Client: The target is a nucleoside triphosphate pyrophosphohydrolase from Rhodobacterales.

Target sequence: MTTAQMTFNGAKLALFVGRRLLVIERDDFAHIPYPGHWDFPGGGREGQETPEACALRETREEVGLEVDVSAITWRQSYERRNGRVWFFAAHLPAQRERDIVLGDEGQGWALVTPQWYLDHPLAVPHFADYLRQYLAHADGHAGPKRICR

Starting binder: QETEAEYLANMRRKINIVLRQLEALAEGDDDEDGEKVPYTDDEVRRYFLYLRSLWAEYYRRFPGLPAAQ

Co-folded model of the target and the binder:
Amino acid sequence: MTTAQMTFNGAKLALFVGRRLLVIERDDFAHIPYPGHWDFPGGGREGQETPEACALRETREEVGLEVDVSAITWRQSYERRNGRVWFFAAHLPAQRERDIVLGDEGQGWALVTPQWYLDHPLAVPHFADYLRQYLAHADGHAGPKRICR
Amino acid sequence: QETEAEYLANMRRKINIVLRQLEALAEGDDDEDGEKVPYTDDEVRRYFLYLRSLWAEYYRRFPGLPAAQ
Repeated sequence: MTTAQMTFNGAKLALFVGRRLLVIERDDFAHIPYPGHWDFPGGGREGQETPEACALRETREEVGLEVDVSAITWRQSYERRNGRVWFFAAHLPAQRERDIVLGDEGQGWALVTPQWYLDHPLAVPHFADYLRQYLAHADGHAGPKRICR
Repeated sequence: QETEAEYLANMRRKINIVLRQLEALAEGDDDEDGEKVPYTDDEVRRYFLYLRSLWAEYYRRFPGLPAAQ
């Protein structure tokens, strides 16, 4: 990994708790994009953190979960107009649901099936696309158990 | 526990969110990453169908309530 990996704007985490995906309802302020849409934990880079550290820090801040970097099973970046953004997937045991605590941002959280997100009219469209890519990858690499369908 | 007033306010909120998103799609606003808000016929149709379902539920549950001042 090189200078390009160190240059990025932000990171998001598709976090599975058991078989369900953790999502956060965005605030519905009129001035932000995708108000009231369902989002993943994540946010903008702070300091000199790595993309993984960014996603995991934001996850702790937003939903109270400490996620070890070893739980990350998929890493992908996307070039956006404002710069590079990272999209990770990670899996936790189902009992970690009890540890979820909503932080200061967002209106709430939910544990949903991946299909619920992909079909939801208020899913953020590009995050739905990224999730589809992960699910296709996980399904094509049959070693891991398939996401419940 | 959601009271009827909170349920009604939440339904109005969802309707307004969809209307704002349709406006953003029509105007070509940018998202957080500087990309144009996605616009496909399917995305517009999904928002309209969702809006229709929200309005039908709102009217069915609360007929005669004013939509806004």

Consultant: All the structures and outcomes here are computed predictions, with no experimental check behind them.

Client: What does G34R/R46I do to the binder?

Consultant: Predicted binding is reduced. In the starting binder, loop residue Gly34 makes a backbone hydrogen bond to target Arg81, and Arg46 in helix 2 bonds to the backbone of target His120. An isoleucine side chain cannot form that bond, but the mutant has no reliable placement, so the responsible mutation is unclear.

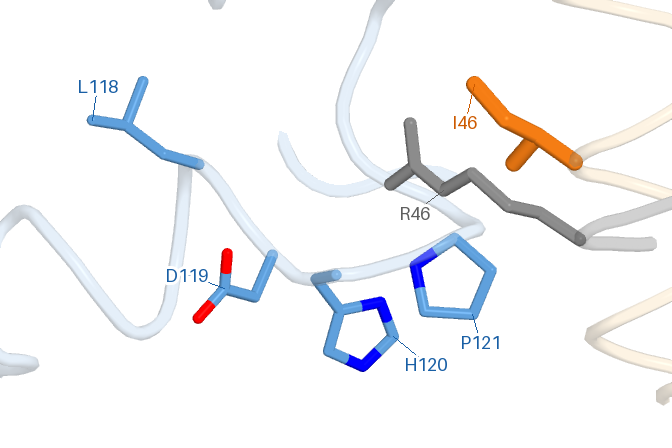
R46I, with the old side chain gray, the new one orange, and target Leu118, Asp119, His120 and Pro121 blue. These views use one predicted model apiece and draw its polar contacts as dashes; a bond that most other predictions lack is treated as absent in the text.

Client: And K36H/R46L?

Consultant: This is also a predicted loss, with no dependable bound structure. The binder's Lys36 only grazes target Arg81, while leucine at 46 gives up the side chain that bonds to target His120. That makes Arg46 the likelier cause, although it is not isolated.

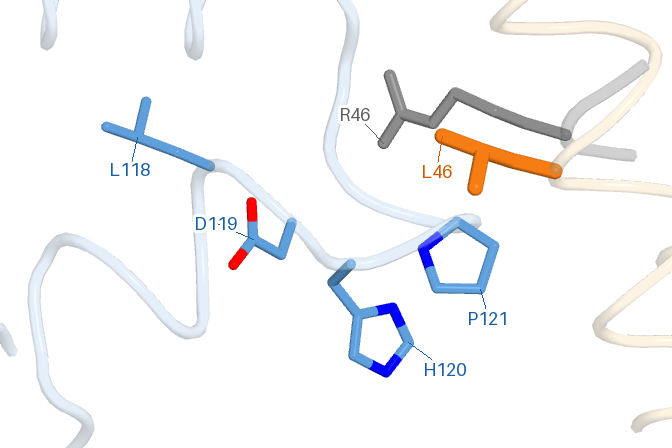
R46L beside target Leu118, Asp119, His120 and Pro121.

Client: How does I17Y/E35D fare?

Consultant: It is less likely to bind, by the model. Binder Ile17 in helix 1 rests against target Leu122, and Glu35 in the loop lies along target Arg80 and Arg81. Tyrosine may be too bulky, but the mutant's position is too uncertain to tell.

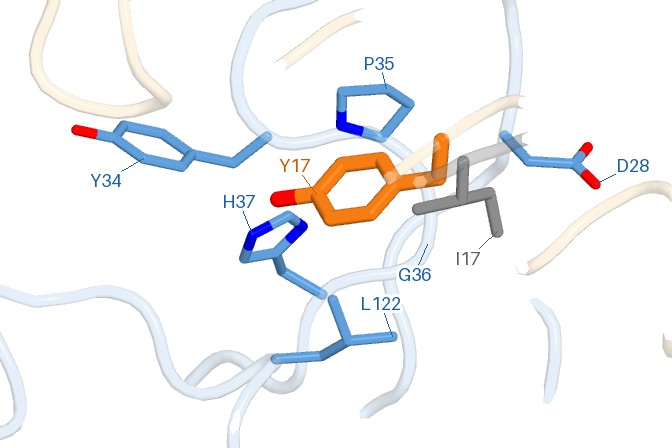
I17Y, laid onto the earlier design's pose, near target Pro35, Gly36, His37 and Leu122.

Client: What about K36P alone?

Consultant: The modelled interface improves, and this becomes the working design. Proline, like lysine, hardly meets target Arg81. Elsewhere, binder Ile17 gains contact with target Gly36, and binder Val37 with target Tyr34. Proline restricts the backbone, so it may hold the loop in a suitable shape.

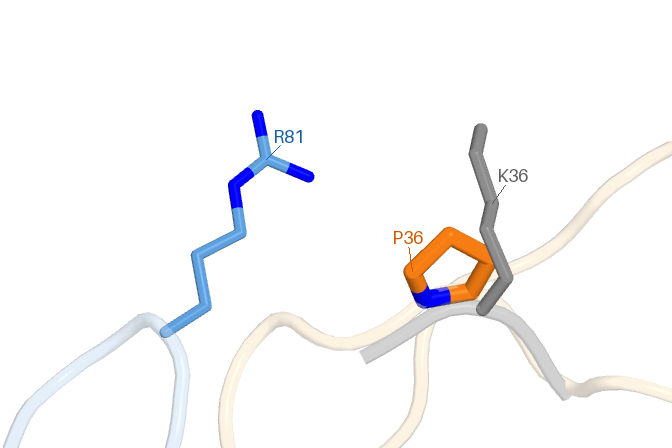
K36P next to target Arg81.

Client: What happens with R13Q/R46F?

Consultant: It brings a large predicted loss. Binder Arg13 in helix 1 forms salt bridges with target Glu25 and Asp28, while Arg46 bonds to the backbone of target Leu118 and touches Pro121. Glutamine lacks the charge and phenylalanine the hydrogen-bond donors, which may be why no convincing complex emerges.

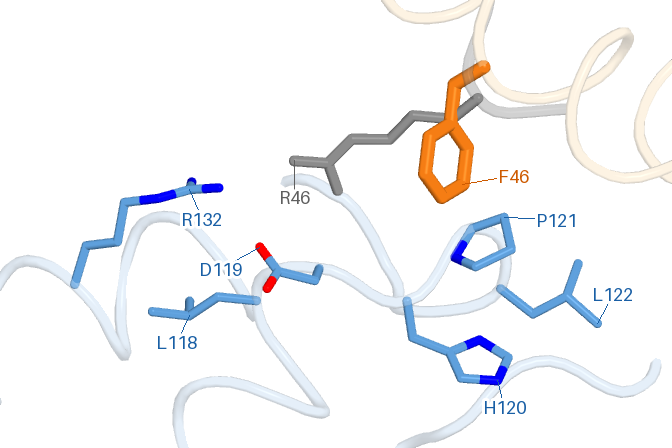
R46F, laid onto the earlier design's pose, with target Leu118, His120, Pro121 and Arg132.

Client: And D30A/Y50H?

Consultant: The modelled interface deteriorates. Binder Asp30 only brushes target Pro33 and Arg81, and alanine still brushes Pro33. In helix 2, histidine keeps Tyr50's contacts with target Pro121 and Leu122, though a smaller, more polar ring may suit them less. Binder Gly34 also loses its bond to target Arg81.

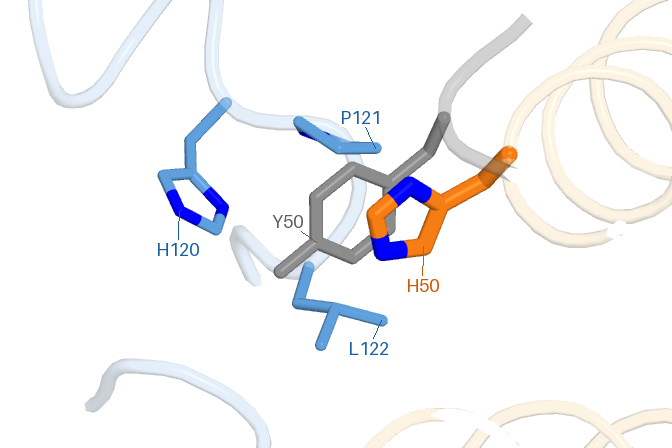
Y50H beside target His120, Pro121 and Leu122.

Client: What does Y50M do by itself?

Consultant: Predicted binding falls sharply, and the binder can no longer be placed with confidence. As this is the only mutation, nonpolar character alone seems insufficient here. Target Pro121 and Leu122 probably favor tyrosine's flat ring over a flexible chain.

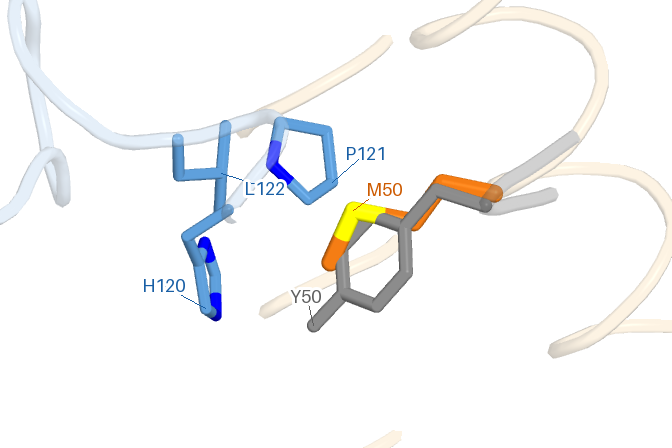
Y50M with target His120, Pro121 and Leu122.

Client: How about R20I/L49N?

Consultant: The pair is expected to enhance affinity, and both join the working design. In binder helix 1, Arg20 touches target Ala30, whereas isoleucine reaches both Ala30 and Pro35, plausibly a better match for that nonpolar patch. Binder position 49 has no lasting target contact either way, so its share is unknown.

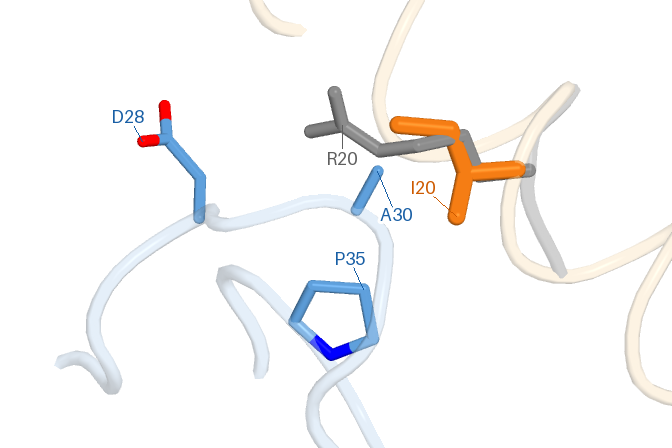
R20I near target Asp28, Ala30 and Pro35.

Client: What comes of D33F/E35D?

Consultant: Predicted binding is reduced. Binder Asp33 has a salt bridge with target Arg80 and a backbone bond with Asn82. Phenylalanine trades these for packing against target Gly10, Lys12, Val85 and Phe127, while binder Asp35 scarcely reaches the target. The new packing apparently fails to repay the lost polar contacts.

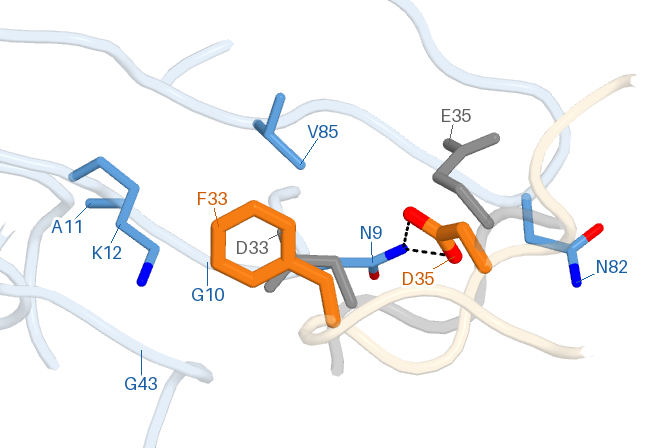
D33F/E35D, with the old binder laid onto the new pose, near target Gly10, Lys12, Asn82 and Val85.

Client: And Q21R?

Consultant: By the model, this mutant is less likely to bind. Both side chains, on binder helix 1, lie against target Tyr34 and His37, so the contacts do not explain the loss. Arginine's length or charge may fit poorly.

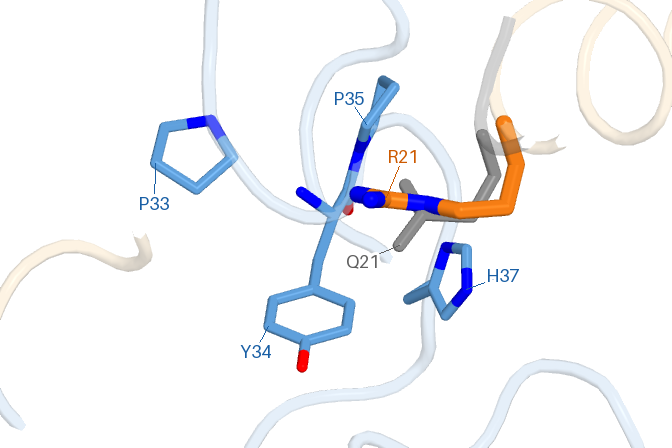
Q21R beside target Tyr34 and His37.

Client: What is the result for N16R/E43Q?

Consultant: It is a predicted gain, and both are carried forward. Binder Asn16 has no stable contact, but the longer arginine reaches from helix 1 to bond with the backbone of target Asp28. In helix 2, Gln43 touches target Pro125 as glutamate does. Binder Asp31, Pro38 and Arg46 also gain contacts, and neither mutation can be credited alone.

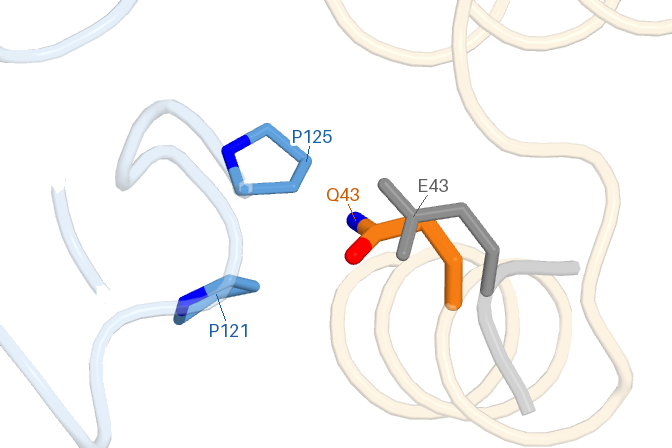
E43Q near target Pro121 and Pro125.

Client: How does Q21L/D30E compare?

Consultant: It is expected to reduce affinity. Binder Leu21 keeps target His37 but exchanges Tyr34 for Pro35, and binder Glu30 stays peripheral. The binder's Gln43 also moves from target Pro125 to the backbone of Pro121. Together with Q21R, this suggests that glutamine's size and neutral polarity suit position 21.

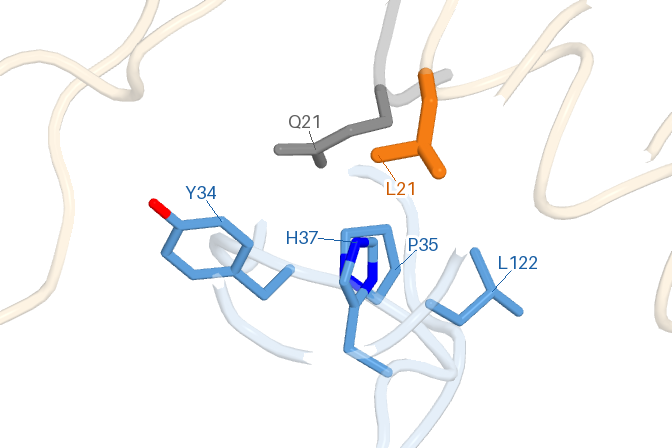
Q21L among target Tyr34, Pro35, His37 and Leu122.

Client: And V18T/W55I?

Consultant: Predicted binding is essentially unchanged, so the working design stays. Position 18 in binder helix 1 only skims target Leu122 with either residue, and position 55 in helix 2 has no persistent target contact before or after.

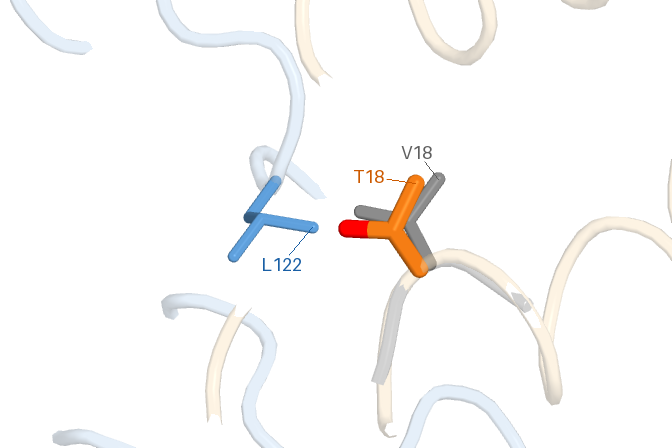
V18T next to target Leu122.

Client: What does D33F/E35D do now that N16R/E43Q is present?

Consultant: The modelled interface is about as good as before, and the pair is not kept. Binder Phe33 now retains the backbone bond to target Asn82 while contacting Arg80, Val85, His126 and Phe127. Binder Asp35 forms a salt bridge to target Arg80, perhaps replacing the one lost at 33. The same mutations can thus fare differently in another background.

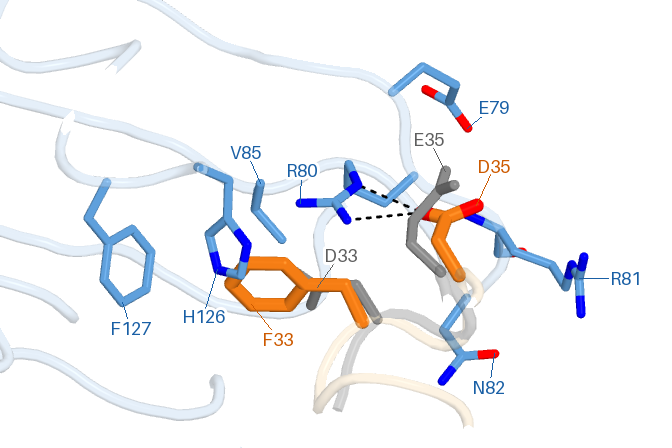
D33F/E35D with target Arg80, Arg81, Asn82, Val85, His126 and Phe127.

Client: What about D31L/D33L?

Consultant: Predicted binding is greatly reduced. Both loop aspartates pair with target Arg80, which leucine cannot do. Binder Leu31 still touches target Tyr34, but Leu33 loses the backbone bonds to target Arg81 and Asn82, and binder Glu32 loses its salt bridge with target Arg26. Negative charge appears to anchor this loop.

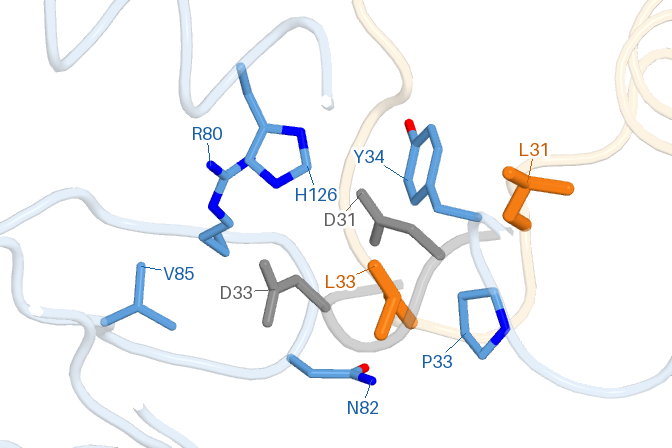
D31L/D33L near target Tyr34, Arg80 and Asn82.

Client: And D33E/Y50W?

Consultant: The modelled interface deteriorates severely. Binder Glu33 keeps the salt bridge to target Arg80 but loses the backbone bond to Arg81, and binder Trp50 still covers target Pro121 and Leu122. Binder Asp31 leaves target Tyr34, and binder Arg46 loses its bond to target His120. The larger residues may displace their neighbors, though the contacts hardly explain so large a loss.

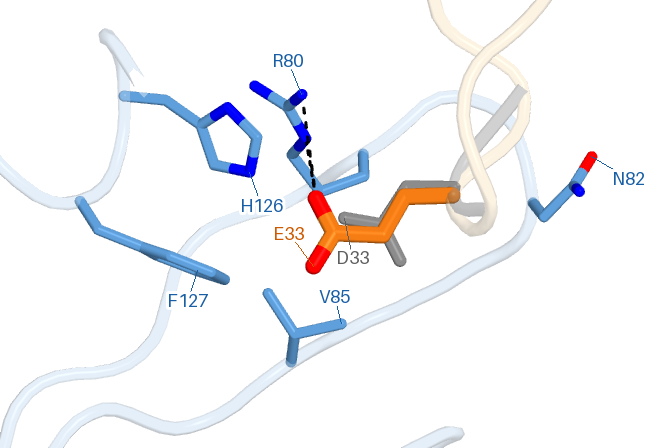
D33E beside target Arg80, Asn82 and Val85.

Client: How does E35N/R46H turn out?

Consultant: It is far less likely to bind, by the model. Neutral Asn35 gives up the salt bridge to target Arg81, and binder Asp33 loses its own to target Arg80. The shorter His46 bonds to the backbone of target Pro121 instead of Leu118 and His120. Either disturbance could be responsible.

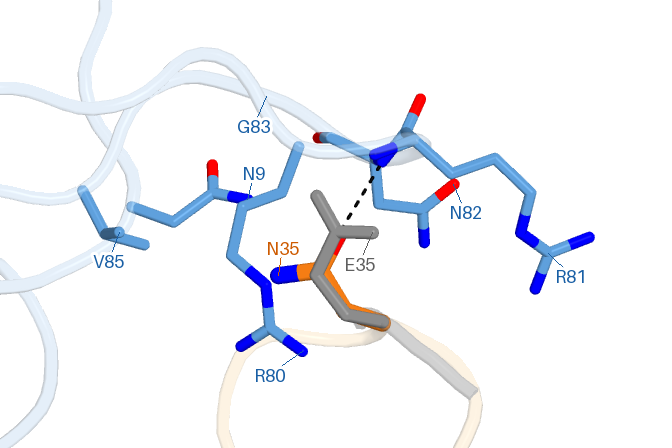
E35N, with the old binder laid onto the new pose, near target Arg80, Arg81 and Asn82.

Client: What about E35D/V37L?

Consultant: Predicted binding is improved, and both enter the working design. Binder Asp35 keeps the bond to the backbone of target Arg81 and moves its salt bridge from Arg81 to Arg80. Binder Leu37, like valine, rests on target Tyr34. Binder Ile17 gains target Pro35, and binder Gln21 bonds to the backbone of target Tyr34, while binder Arg13, Asp31 and Gln43 lose contacts. The loop may sit better overall, but the two contributions cannot be separated.

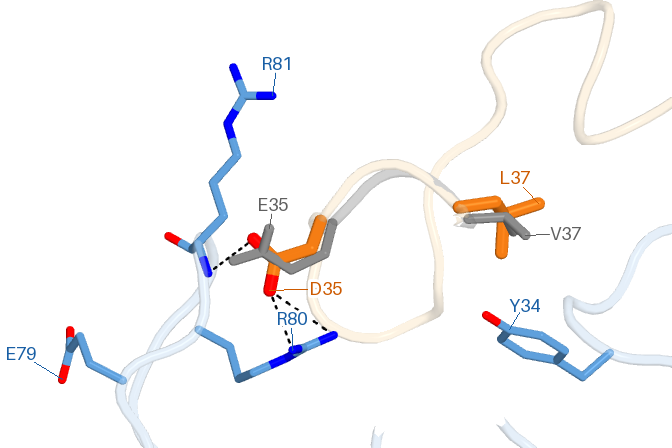
E35D/V37L with target Tyr34, Arg80 and Arg81.

Client: And D33F/T40R?

Consultant: The predicted loss is large. Binder Phe33 leaves target Arg80 for Asn9, Gly10, Lys12 and Val85. Unlike threonine, loop residue Arg40 reaches target Pro125 and pairs with Asp129, but binder Pro38 loses its hold on Pro125. The added contacts seem to displace more valuable ones.

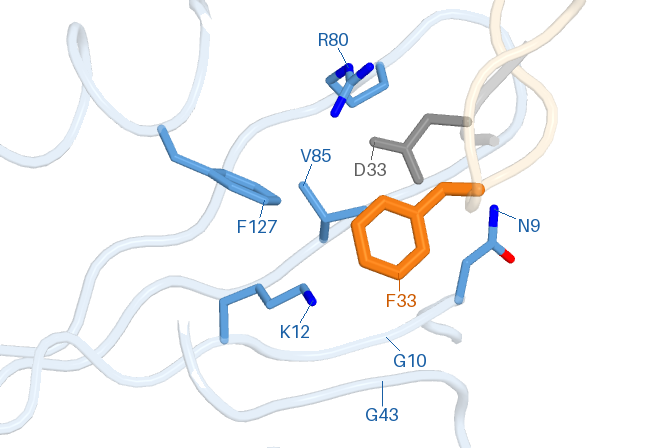
D33F among target Asn9, Gly10, Lys12, Arg80 and Val85.

Client: Which design is best overall?

Consultant: The one carrying N16R/R20I/E35D/K36P/V37L/E43Q/L49N. Its predicted binding is far better than the starting binder's, and its interface is modelled with confidence.

Final sequence: QETEAEYLANMRRKIRIVLIQLEALAEGDDDEDGDPLPYTDDQVRRYFNYLRSLWAEYYRRFPGLPAAQ

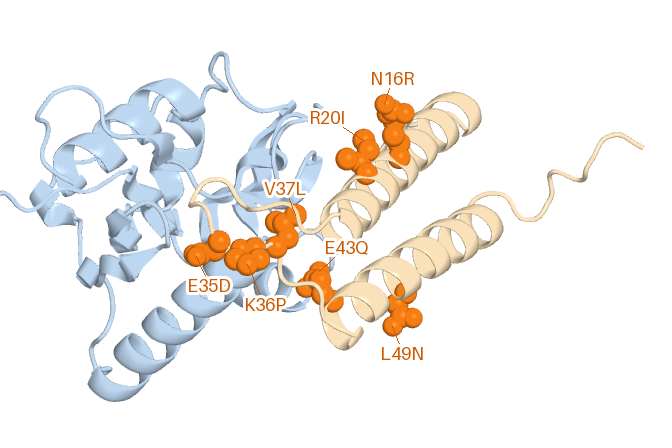
The final complex, with the target pale blue, the binder pale orange and side chains that differ from the start as orange spheres.

Client: What does this target want from a binder?

Consultant: The predictions favor an acidic binder loop. Asp31, Asp33 and Asp35 engage target Arg80, Glu32 pairs with target Arg26, and hydrogen bonds reach the backbone of target Arg81 and Asn82. Binder Pro36 probably shapes this loop, while Leu37 and Pro38 cover target Tyr34 and Pro125.

On helix 1, they favor branched nonpolar residues at 17 and 20 around target Pro35, and glutamine at 21 against target Tyr34 and His37. On helix 2, they favor Arg46 bonding to the backbone of target Asp119 and His120, Tyr47 bonding to target His37, and Tyr50 lying on target Pro121 and Leu122.

They argue against stripping the loop's charge for hydrophobic packing, and against replacing binder Gln21 or Tyr50. Every mutant lacking Arg46 is also a predicted loss, though each carries a second mutation, so keeping that arginine is the cautious choice.